# Fitting an antibody to the surface of RsfS

How do you cover a greasy patch when charged groups sit all around it? Our site on ribosomal silencing factor RsfS, from an unclassified member of the Acidobacteriota, combines leucines and aromatic rings with an acidic loop and a pair of arginines. Burying hydrocarbon is favorable, but a charge that loses its water needs a new partner.

Here is the target: MRLPVPLDVAVRAALGRKAEDVVVLDLRKAADFADYFVLISGGNQRQLVAIADAVLDALRAEGRRPGHLAGYPRQEWILLDYGGFVVHVFTPRTRAFYDLERLWGGATRVEVAG

And here is our starting antibody Fv: VH: QVQLQESGPGLVKPSETLSLTCTVSGFPLEFQILHWVRQAPGKGLEWLGVIYLIGLTDYNTPFTSRLTISVDTSKNQFSLKLSSVTAADTAVYYCARKFRSSLAHWGQGTLVTVSS VL: EIVLTQSPDFQSVTPKEKVTITCRASQSEESKFHWYQQKPDQSPKLLIKHSSESLSGIPSRFSGSGSGTDFTLTINSLEAEDAATYYCQQVPNSTYTFGQGTKLEIK

The two are predicted to dock like this:
Amino acid sequence: MRLPVPLDVAVRAALGRKAEDVVVLDLRKAADFADYFVLISGGNQRQLVAIADAVLDALRAEGRRPGHLAGYPRQEWILLDYGGFVVHVFTPRTRAFYDLERLWGGATRVEVAG
Amino acid sequence: QVQLQESGPGLVKPSETLSLTCTVSGFPLEFQILHWVRQAPGKGLEWLGVIYLIGLTDYNTPFTSRLTISVDTSKNQFSLKLSSVTAADTAVYYCARKFRSSLAHWGQGTLVTVSS
Amino acid sequence: EIVLTQSPDFQSVTPKEKVTITCRASQSEESKFHWYQQKPDQSPKLLIKHSSESLSGIPSRFSGSGSGTDFTLTINSLEAEDAATYYCQQVPNSTYTFGQGTKLEIK
């Protein structure tokens, strides 16, 4: 399955910063508050910021800025809201605690190439 | 049927804190993304801020020192507090739910007047 | 920080007239614009999303267009019920910014 270009840009930027467990949830049939979630793990808070910065920079080069940043730069869950899609960068512990994949079990997972 | 309903005091004295709630009915609250928007009489819409379920927030820059948005999932309620109010804070206050990239679901609004 | 400027601020219009409202962003970004309608004493209603996408239940006389910094809302054959204030909104950007509004009144 091909990702929309801005999601592909975000995913590639995250992988370039050694991000782990990158998952895209297609919410278009499961929820109405966003079309996609991009879920990304980083090993520690400093790596979360590095990943978030890489995503912000890559999408800015594509003419896109987030409408909002939450949890940046100090929390273990950083959220970048691009309107139609939302990027989540968290530690594995925080990600497991909130378990967004399970909460929207009706969402389609999109395999990340690469 | 999905409904959003704002509730608040109607009248607040200058320098005090304006407190509002938004009660959500007709759908699950588990990961709602809620915005607050206000409209001064005869003026346009002014975005105040957003809350993501776990309490992650982002606020419009002029309000960062005065605004607190929170959620109480046990009451199915979102709350707004705006401290140190003046007459300039007199407005109709709306809560609105994110629908994709837009604000498609709005409450009816509640007027708050800041007056002595 | 992006400012959205609408034109005109106010327009007195005749039924069946074609009406065009513009929204200009202070910075060019790859972003989408939404249009909202607000009738007197009502909350805003989403009319057009992503600059030009129609929504279910919105009359076909409403259409949107534009790119870059300039976007328009067109009402092809105005009806009396279309008297309202119209707002543009740019998303995604640093804020969910609204234009100052355009009020349409029937002559």
């Amino acid at each position: 399955m091909r990702l929309p270009v801005p999601l592909d840009v975000a995913v590639r930027a995250a992988l370039g910063r050694k991000a782990e467990d990158v998952v895209v949830l297609d919410l278009r049939k499961a929820a109405d508050f966003a079309d996609y979630f991009v879920l990304i793990s980083g090993g520690n808070q400093r790596q979360l910021v590095a990943i978030a910065d890489a995503v912000l920079d890559a999408l800015r080069a594509e003419g896109r800025r987030p409408g909002h940043l939450a949890g940046y730069p100090r929390q273990e869950w950083i959220l970048l809201d691009y309107g139609g899609f939302v990027v989540h960068v968290f530690t594995p512990r925080t990600r497991a605690f909130y378990d967004l994949e399970r909460l929207w079990g009706g969402a389609t997972r999109v395999e990340v190439a690469g | 049927q999905v409904q959003l309903q704002e509730s608040g005091p109607g009248l607040v004295k200058p320098s005090e804190t304006l407190s509002l709630t938004c009660t959500v009915s007709g759908f699950p609250l588990e990961f709602q993304i809620l915005h607050w928007v206000r409209q001064a009489p005869g003026k346009g819409l002014e975005w105040l801020g957003v809350i993501y379920l776990i309490g992650l927030t982002d606020y419009n820059t002029p309000f960062t020192s005065r605004l607190t948005i929170s959620v109480d999932t046990s009451k199915n309620q979102f709350s707004l507090k705006l401290s140190s109010v003046t007459a300039a804070d007199t407005a109709v206050y709306y809560c609105a739910r994110k629908f994709r990239s837009s604000l498609a679901h709005w409450g009816q609004g509640t007027l708050v007047t800041v007056s002595s | 920080e992006i400012v959205l400027t609408q034109s005109p601020d106010f327009q007195s219009v005749t039924p069946k007239e074609k009406v065009t409202i513009t929204c200009r962003a202070s910075q060019s970004e790859e972003s989408k614009f939404h249009w909202y309608q607000q009738k007197p004493d009502q909350s805003p209603k989403l009319l057009i999303k992503h600059s030009s996408e129609s929504l279910s239940g919105i009359p076909s006389r409403f259409s949107g267009s534009g790119s870059g910094t300039d976007f328009t809302l067109t009402i092809n054959s105005l009806e009396a019920e279309d008297a309202a204030t119209y707002y543009c909104q740019q998303v995604p950007n640093s804020t969910y910014t609204f234009g100052q509004g355009t009020k349409l009144e029937i002559k």

Numbering runs sequentially along each chain, with no antibody scheme. I call the antibody's residues heavy or light, and all others belong to the target. Every structure and outcome here comes from computation, and none from experiment. Each mutant is built on the running best and compared with it.

## 1. Heavy Y52M and light N93T

Adding heavy Y52M and light N93T is predicted to make binding far weaker. Heavy Y52, in CDR-H2, lies against target L79 and hydrogen-bonds to D81, a bond methionine cannot supply. Light N93 only grazes target R65. I suspect the tyrosine, but the substitutions come together and the mutant has no reliable pose to inspect.

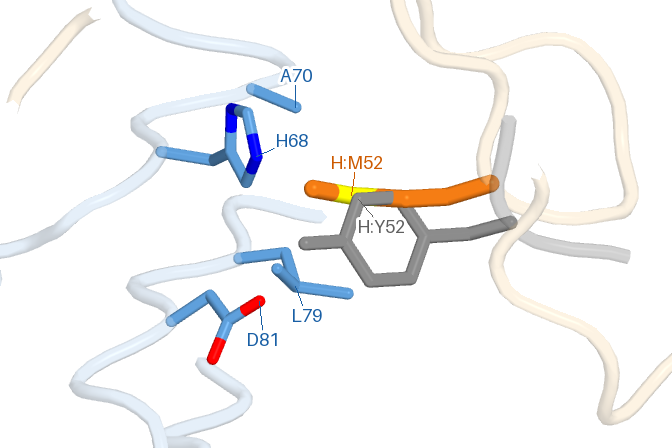
Heavy Y52M near target H68, A70, L79 and D81, with the old side chain gray, the new one orange and target residues blue. Throughout, dashed lines are the polar contacts of just the one model drawn; a bond that most other predictions lack is treated as absent in the text.

## 2. Heavy Y52H

Basically, heavy Y52H pushes predicted binding downward. Histidine still touches target L79 and D81, but the hydrogen bond disappears, and heavy L56 loses target A70. A ring alone seems insufficient here, perhaps because it takes tyrosine's hydroxyl to reach the carboxylate.

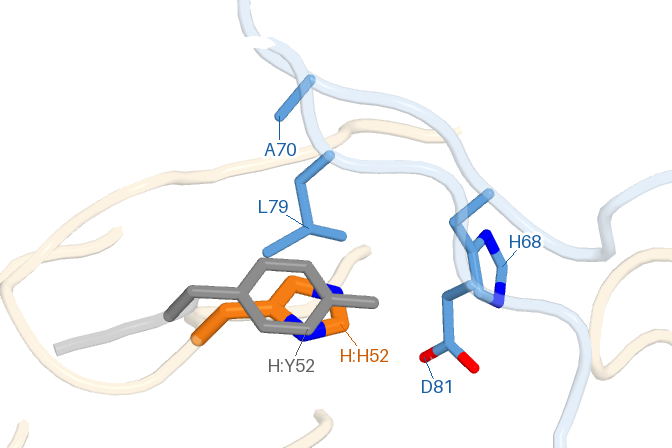
Heavy Y52H beside target H68, A70, L79 and D81.

## 3. Light Y96H

If light Y96H goes ahead, the running best is expected to be outperformed. This CDR-L3 tyrosine rests on target H68 and hydrogen-bonds to D81, whereas histidine merely brushes G67. But look across to the other chain: heavy K98 gains a salt bridge to target D81, and heavy R100 a hydrogen bond to the D32 backbone. The smaller ring may let the antibody settle differently. We carry it forward.

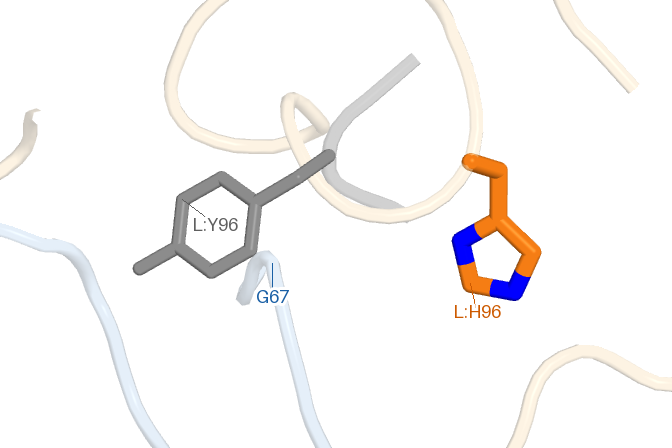
Light Y96H near target G67, with the old binder superimposed on the new pose.

## 4. Heavy H35V and R100N

The mutant with heavy H35V and R100N is predicted to bind far less strongly than the running best. Heavy H35 touches target H68, while heavy R100, in CDR-H3, bonds to the backbone of target A31 and D32 and pairs with D35. Asparagine lacks that reach and charge, which may matter, but with two substitutions and no dependable pose we cannot assign blame.

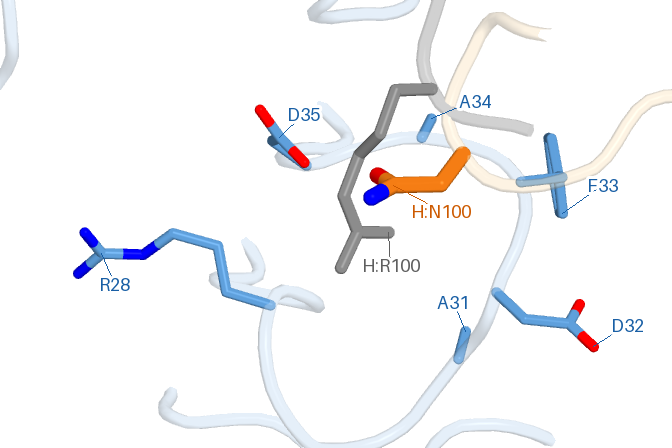
Heavy R100N with target R28 and the loop from A31 to D35.

## 5. Heavy L53Y

With heavy L53Y, affinity is expected to decrease. The CDR-H2 leucine nestles against target F37 and W104, while tyrosine finds no lasting contact. CDR-H3 also loses contacts with target F33 and D32. The ring is plausibly too bulky for this hydrophobic spot.

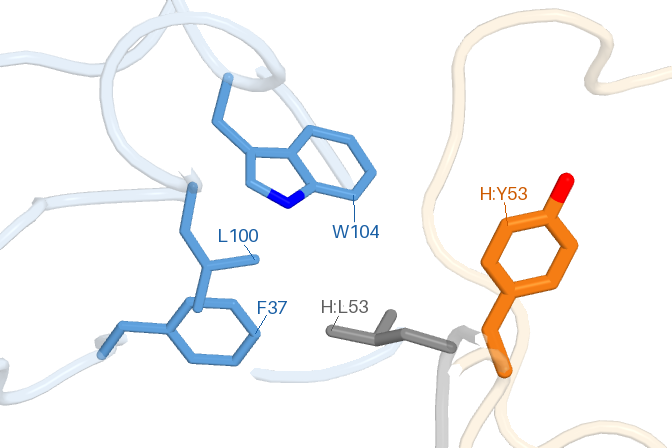
Heavy L53Y near target F37, L100 and W104.

## 6. Heavy K98R and light K32Y

With heavy K98R and light K32Y, the modelled association deteriorates. Arginine keeps lysine's salt bridge to target D81 and both backbone hydrogen bonds, but leans on G83 instead of F33. Light 32, previously without a stable partner, now touches target G84, and heavy F31 picks up F33. These contacts don't explain the decline.

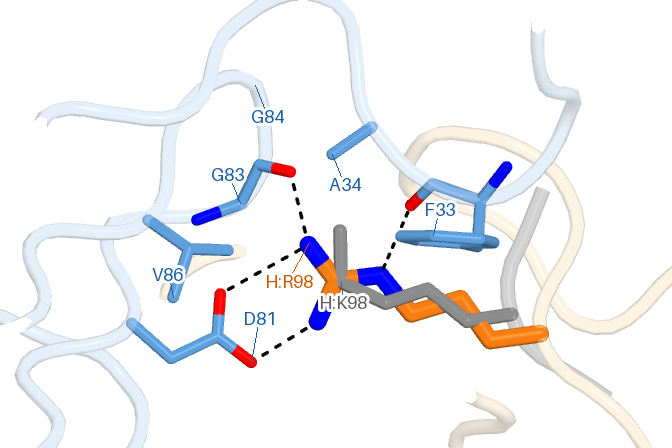
Heavy K98R among target F33, A34, D81, G83, G84 and V86.

## 7. Heavy Y52L, F99W and R100S

Adding heavy Y52L, F99W and R100S is expected to make binding much weaker. The mutant cannot be placed with confidence. Leucine lacks the hydroxyl that serves target D81, serine lacks the charge that serves D35, and tryptophan enlarges the ring beside D32. The two polar losses are likely contributors, though neither is isolated here.

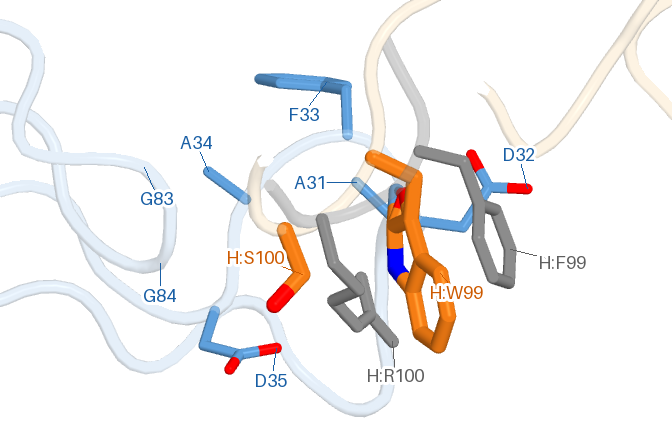
Heavy R100S and F99W near target A31 to D35, G83 and G84.

## 8. Heavy K98R and F99K

Basically, heavy K98R with F99K leaves predicted binding about where it is. Arginine preserves the salt bridge to target D81 and the bond to G83, though it lets go of F33. Lysine touches target D32 as phenylalanine does, suggesting that this contact needs no ring. The running best stays.

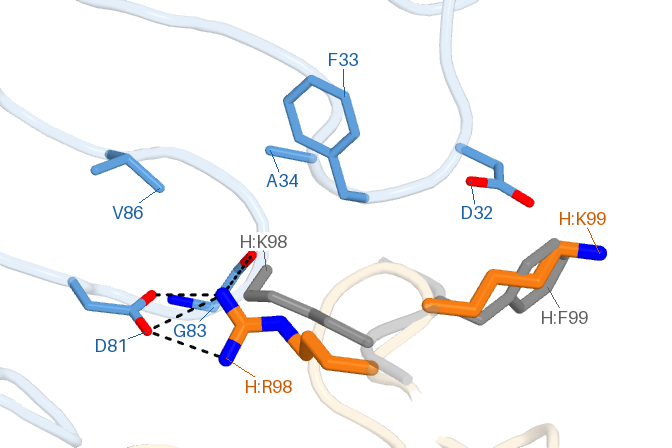
Heavy K98R and F99K near target D32, F33, D81 and G83.

## 9. Heavy R100Y and S101A, light T95D

If heavy R100Y, heavy S101A and light T95D go ahead, the running best is predicted to remain the better binder. Tyrosine stays on the acidic loop but trades the salt bridge with target D35 for a hydrogen bond. Alanine keeps serine's contact with target G83, while light 95 loses H68. Either the missing charge pair or that lost contact could be responsible.

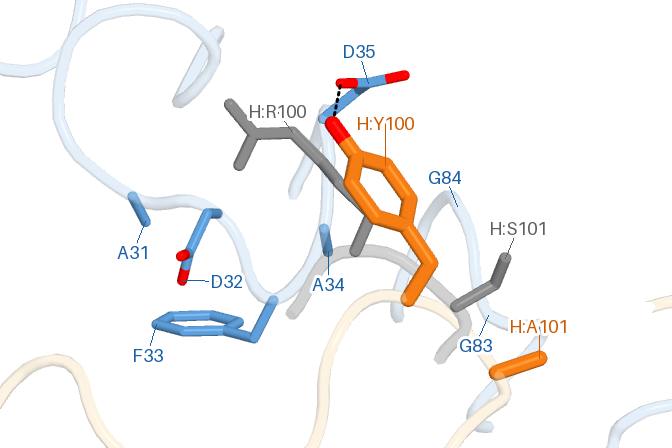
Heavy R100Y and S101A beside target A31 to D35, G83 and G84.

## 10. Heavy L56G

The heavy L56G mutant is computed to bind far less strongly than the running best. This CDR-H2 leucine covers A70, W77 and L79 on the target's strands. Glycine has no side chain to offer, and no convincing pose emerges. I read the leucine as a hydrophobic anchor.

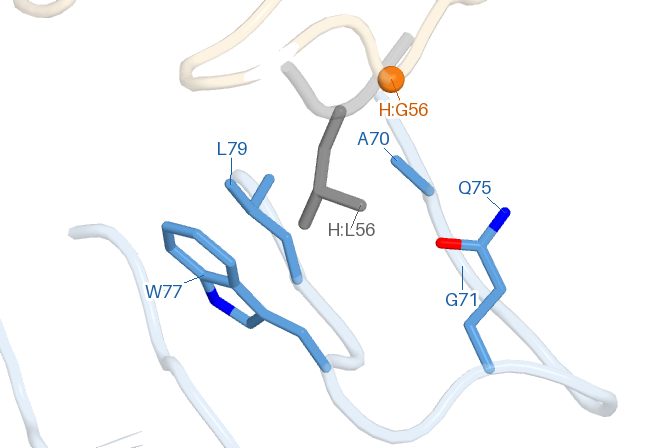
Heavy L56G over target A70, G71, Q75, W77 and L79.

## 11. Heavy K98Q and F99K, light P92S

Given heavy K98Q, heavy F99K and light P92S, affinity is expected to increase. Glutamine replaces the salt bridge to target D81 with a hydrogen bond and gives up F33 and G83. Heavy 99 still touches target D32, and light 92 loses its backbone bond to G67.

Elsewhere, heavy E30 gains target L103, heavy L53 gains L100 and light K32 gains G67, while heavy V50 loses H68 and heavy R100 loses contacts with D32. The benefit may lie in this overall shift, so no single substitution earns the credit. All three go forward.

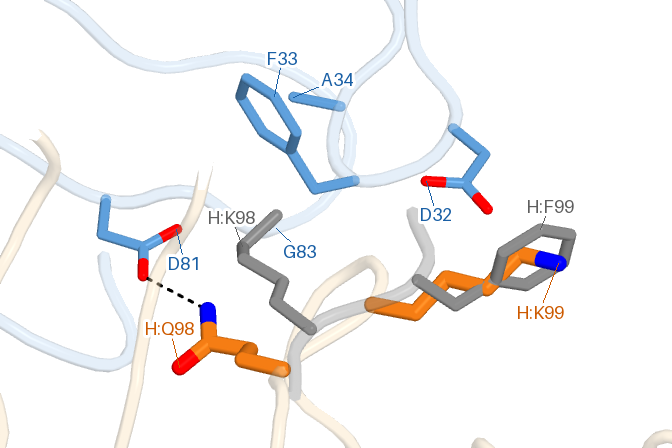
Heavy K98Q and F99K near target D32, F33, A34, D81 and G83.

## 12. Light K32Y

With light K32Y, the modelled association seems to hold. The CDR-L1 lysine touches target G67 and Y82. Tyrosine keeps both, adds P66 and hydrogen-bonds to the backbone of R65 and Y82. Extra contacts, then, need not mean a better design, and we keep the lysine.

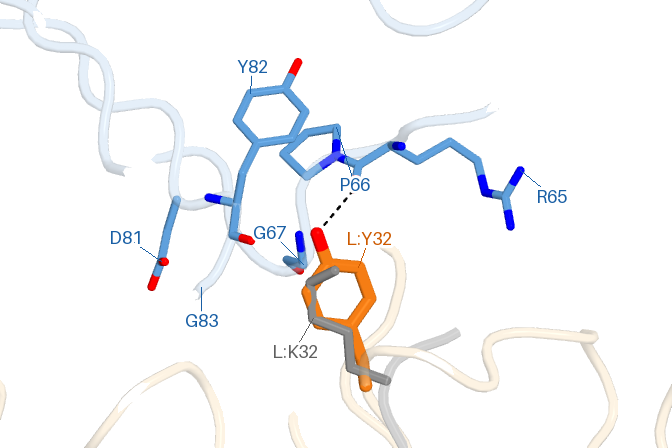
Light K32Y beside target R65, P66, G67 and Y82.

## 13. Heavy F31K

Adding heavy F31K is predicted to make binding tighter. In CDR-H1, lysine lies against target L103 and W104 as phenylalanine does, and also hydrogen-bonds to the L103 backbone. Its carbon chain probably stands in for the ring while its amine satisfies a carbonyl. Heavy I54 loses target Y98 and light K32 loses G67, but the substitution goes forward.

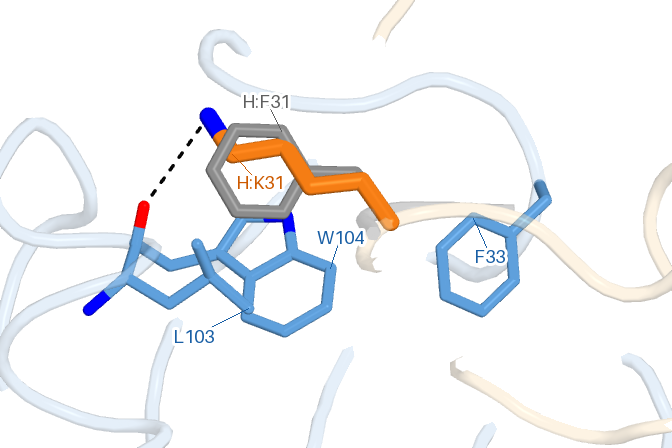
Heavy F31K near target F33, L103 and W104.

## 14. Heavy E30R and light S92D

Basically, heavy E30R with light S92D pushes predicted binding upward. Heavy 30 touches target L103 either way. Light 92 goes from skimming target G67 to forming a salt bridge with R65, which also bonds to the light Q27 backbone. Heavy V50 regains target H68, and heavy R100 settles against D35. The new charge pair is an attractive explanation, though it is not tested alone. We keep both substitutions.

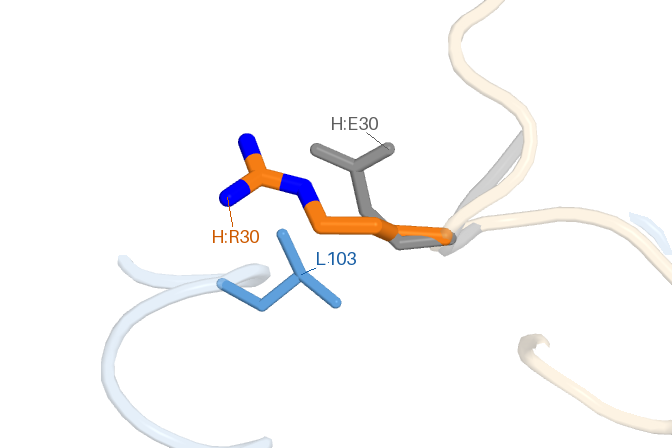
Heavy E30R beside target L103.

## 15. Heavy L53F and L56S, light N93Y

If heavy L53F, heavy L56S and light N93Y go ahead, the running best is expected to be the better binder by far. Phenylalanine reaches target F37, L79 and H88 but leaves L100. Serine bonds to the backbone of target A70, G71 and W77 but abandons L79, and light 93 loses its backbone bond to G67. Polar bonds may be poor compensation for leucine's bulk at heavy 56, although any of the three could contribute.

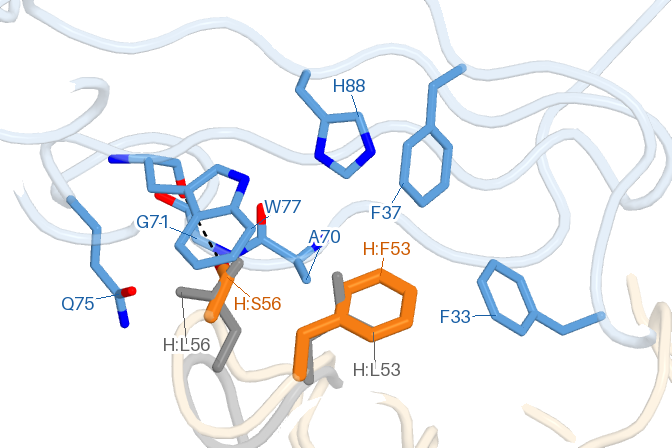
Heavy L53F and L56S among target F33, F37, A70, G71, W77 and H88.

## 16. Heavy L53W

The heavy L53W mutant is predicted to bind less strongly than the running best. Tryptophan keeps target F33 and W77 and adds F37, L79 and H88, but gives up L100 and W104. As with tyrosine, a large ring seems to fit less well than the branched leucine.

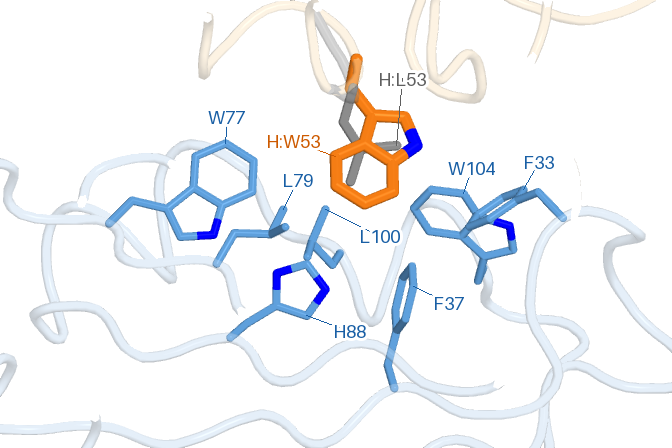
Heavy L53W among target F33, F37, W77, L79, H88, L100 and W104.

## 17. Heavy L56G

With heavy L56G on this running best, affinity is expected to fall sharply. Leucine's cover of target A70, W77 and L79 shrinks to a glancing touch on A70. Light H96 gains target H68, but CDR-L1 loses contacts with R64 and R65. The intervening improvements apparently leave this anchor just as necessary.

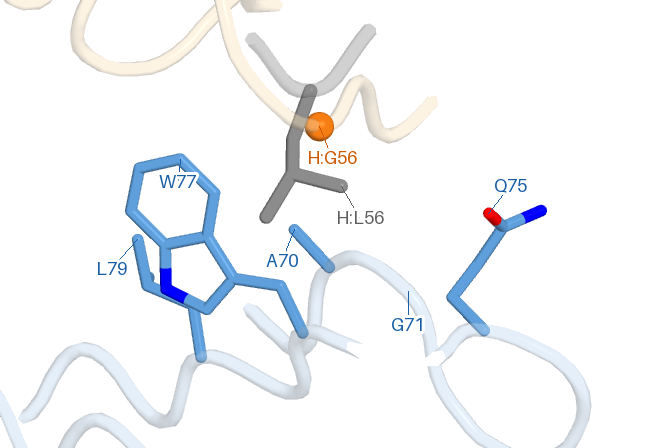
Heavy L56G near target A70, G71, Q75, W77 and L79.

## What this target wants

The overall best carries heavy E30R, F31K, K98Q and F99K, with light P92D and Y96H. It is predicted to bind far better than the start, with a confidently modelled interface.

Here is its sequence: VH: QVQLQESGPGLVKPSETLSLTCTVSGFPLRKQILHWVRQAPGKGLEWLGVIYLIGLTDYNTPFTSRLTISVDTSKNQFSLKLSSVTAADTAVYYCARQKRSSLAHWGQGTLVTVSS VL: EIVLTQSPDFQSVTPKEKVTITCRASQSEESKFHWYQQKPDQSPKLLIKHSSESLSGIPSRFSGSGSGTDFTLTINSLEAEDAATYYCQQVDNSTHTFGQGTKLEIK

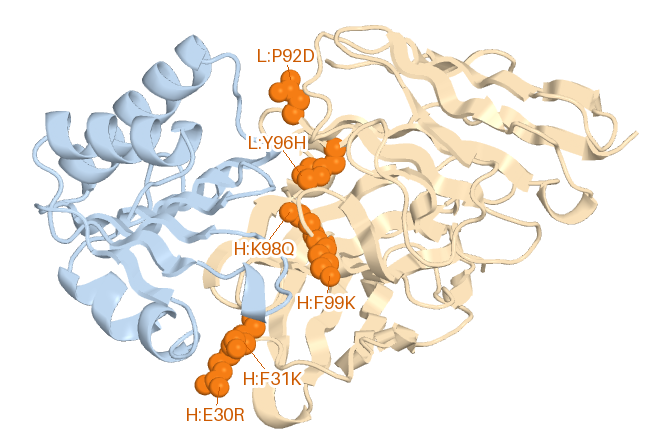
The whole final complex, with the target pale blue, the binder pale orange and side chains that differ from the start as orange spheres.

The predictions favor a hydrophobic center built from CDR-H2: leucine at heavy 56 over target A70, W77 and L79, and leucine at heavy 53 against F33, W77, L100 and W104. Beside them, tyrosine at heavy 52 both covers the strand surface and hydrogen-bonds to target D81.

Around that center, they favor polar partners. Lysine at heavy 31 reaches the target L103 backbone, and histidine at light 96 ends up bonded to H68, while the backbone of light 93 and 94 pairs with the target's around G67. Arginine at heavy 100 meets target D35, aspartate at light 92 meets R65, and glutamine at heavy 98 meets D81, though the evidence for these three comes only from combined substitutions.

The predictions argue against shrinking heavy 56, putting an aromatic ring at heavy 53, replacing the tyrosine at heavy 52 and, less certainly, removing the charge at heavy 100.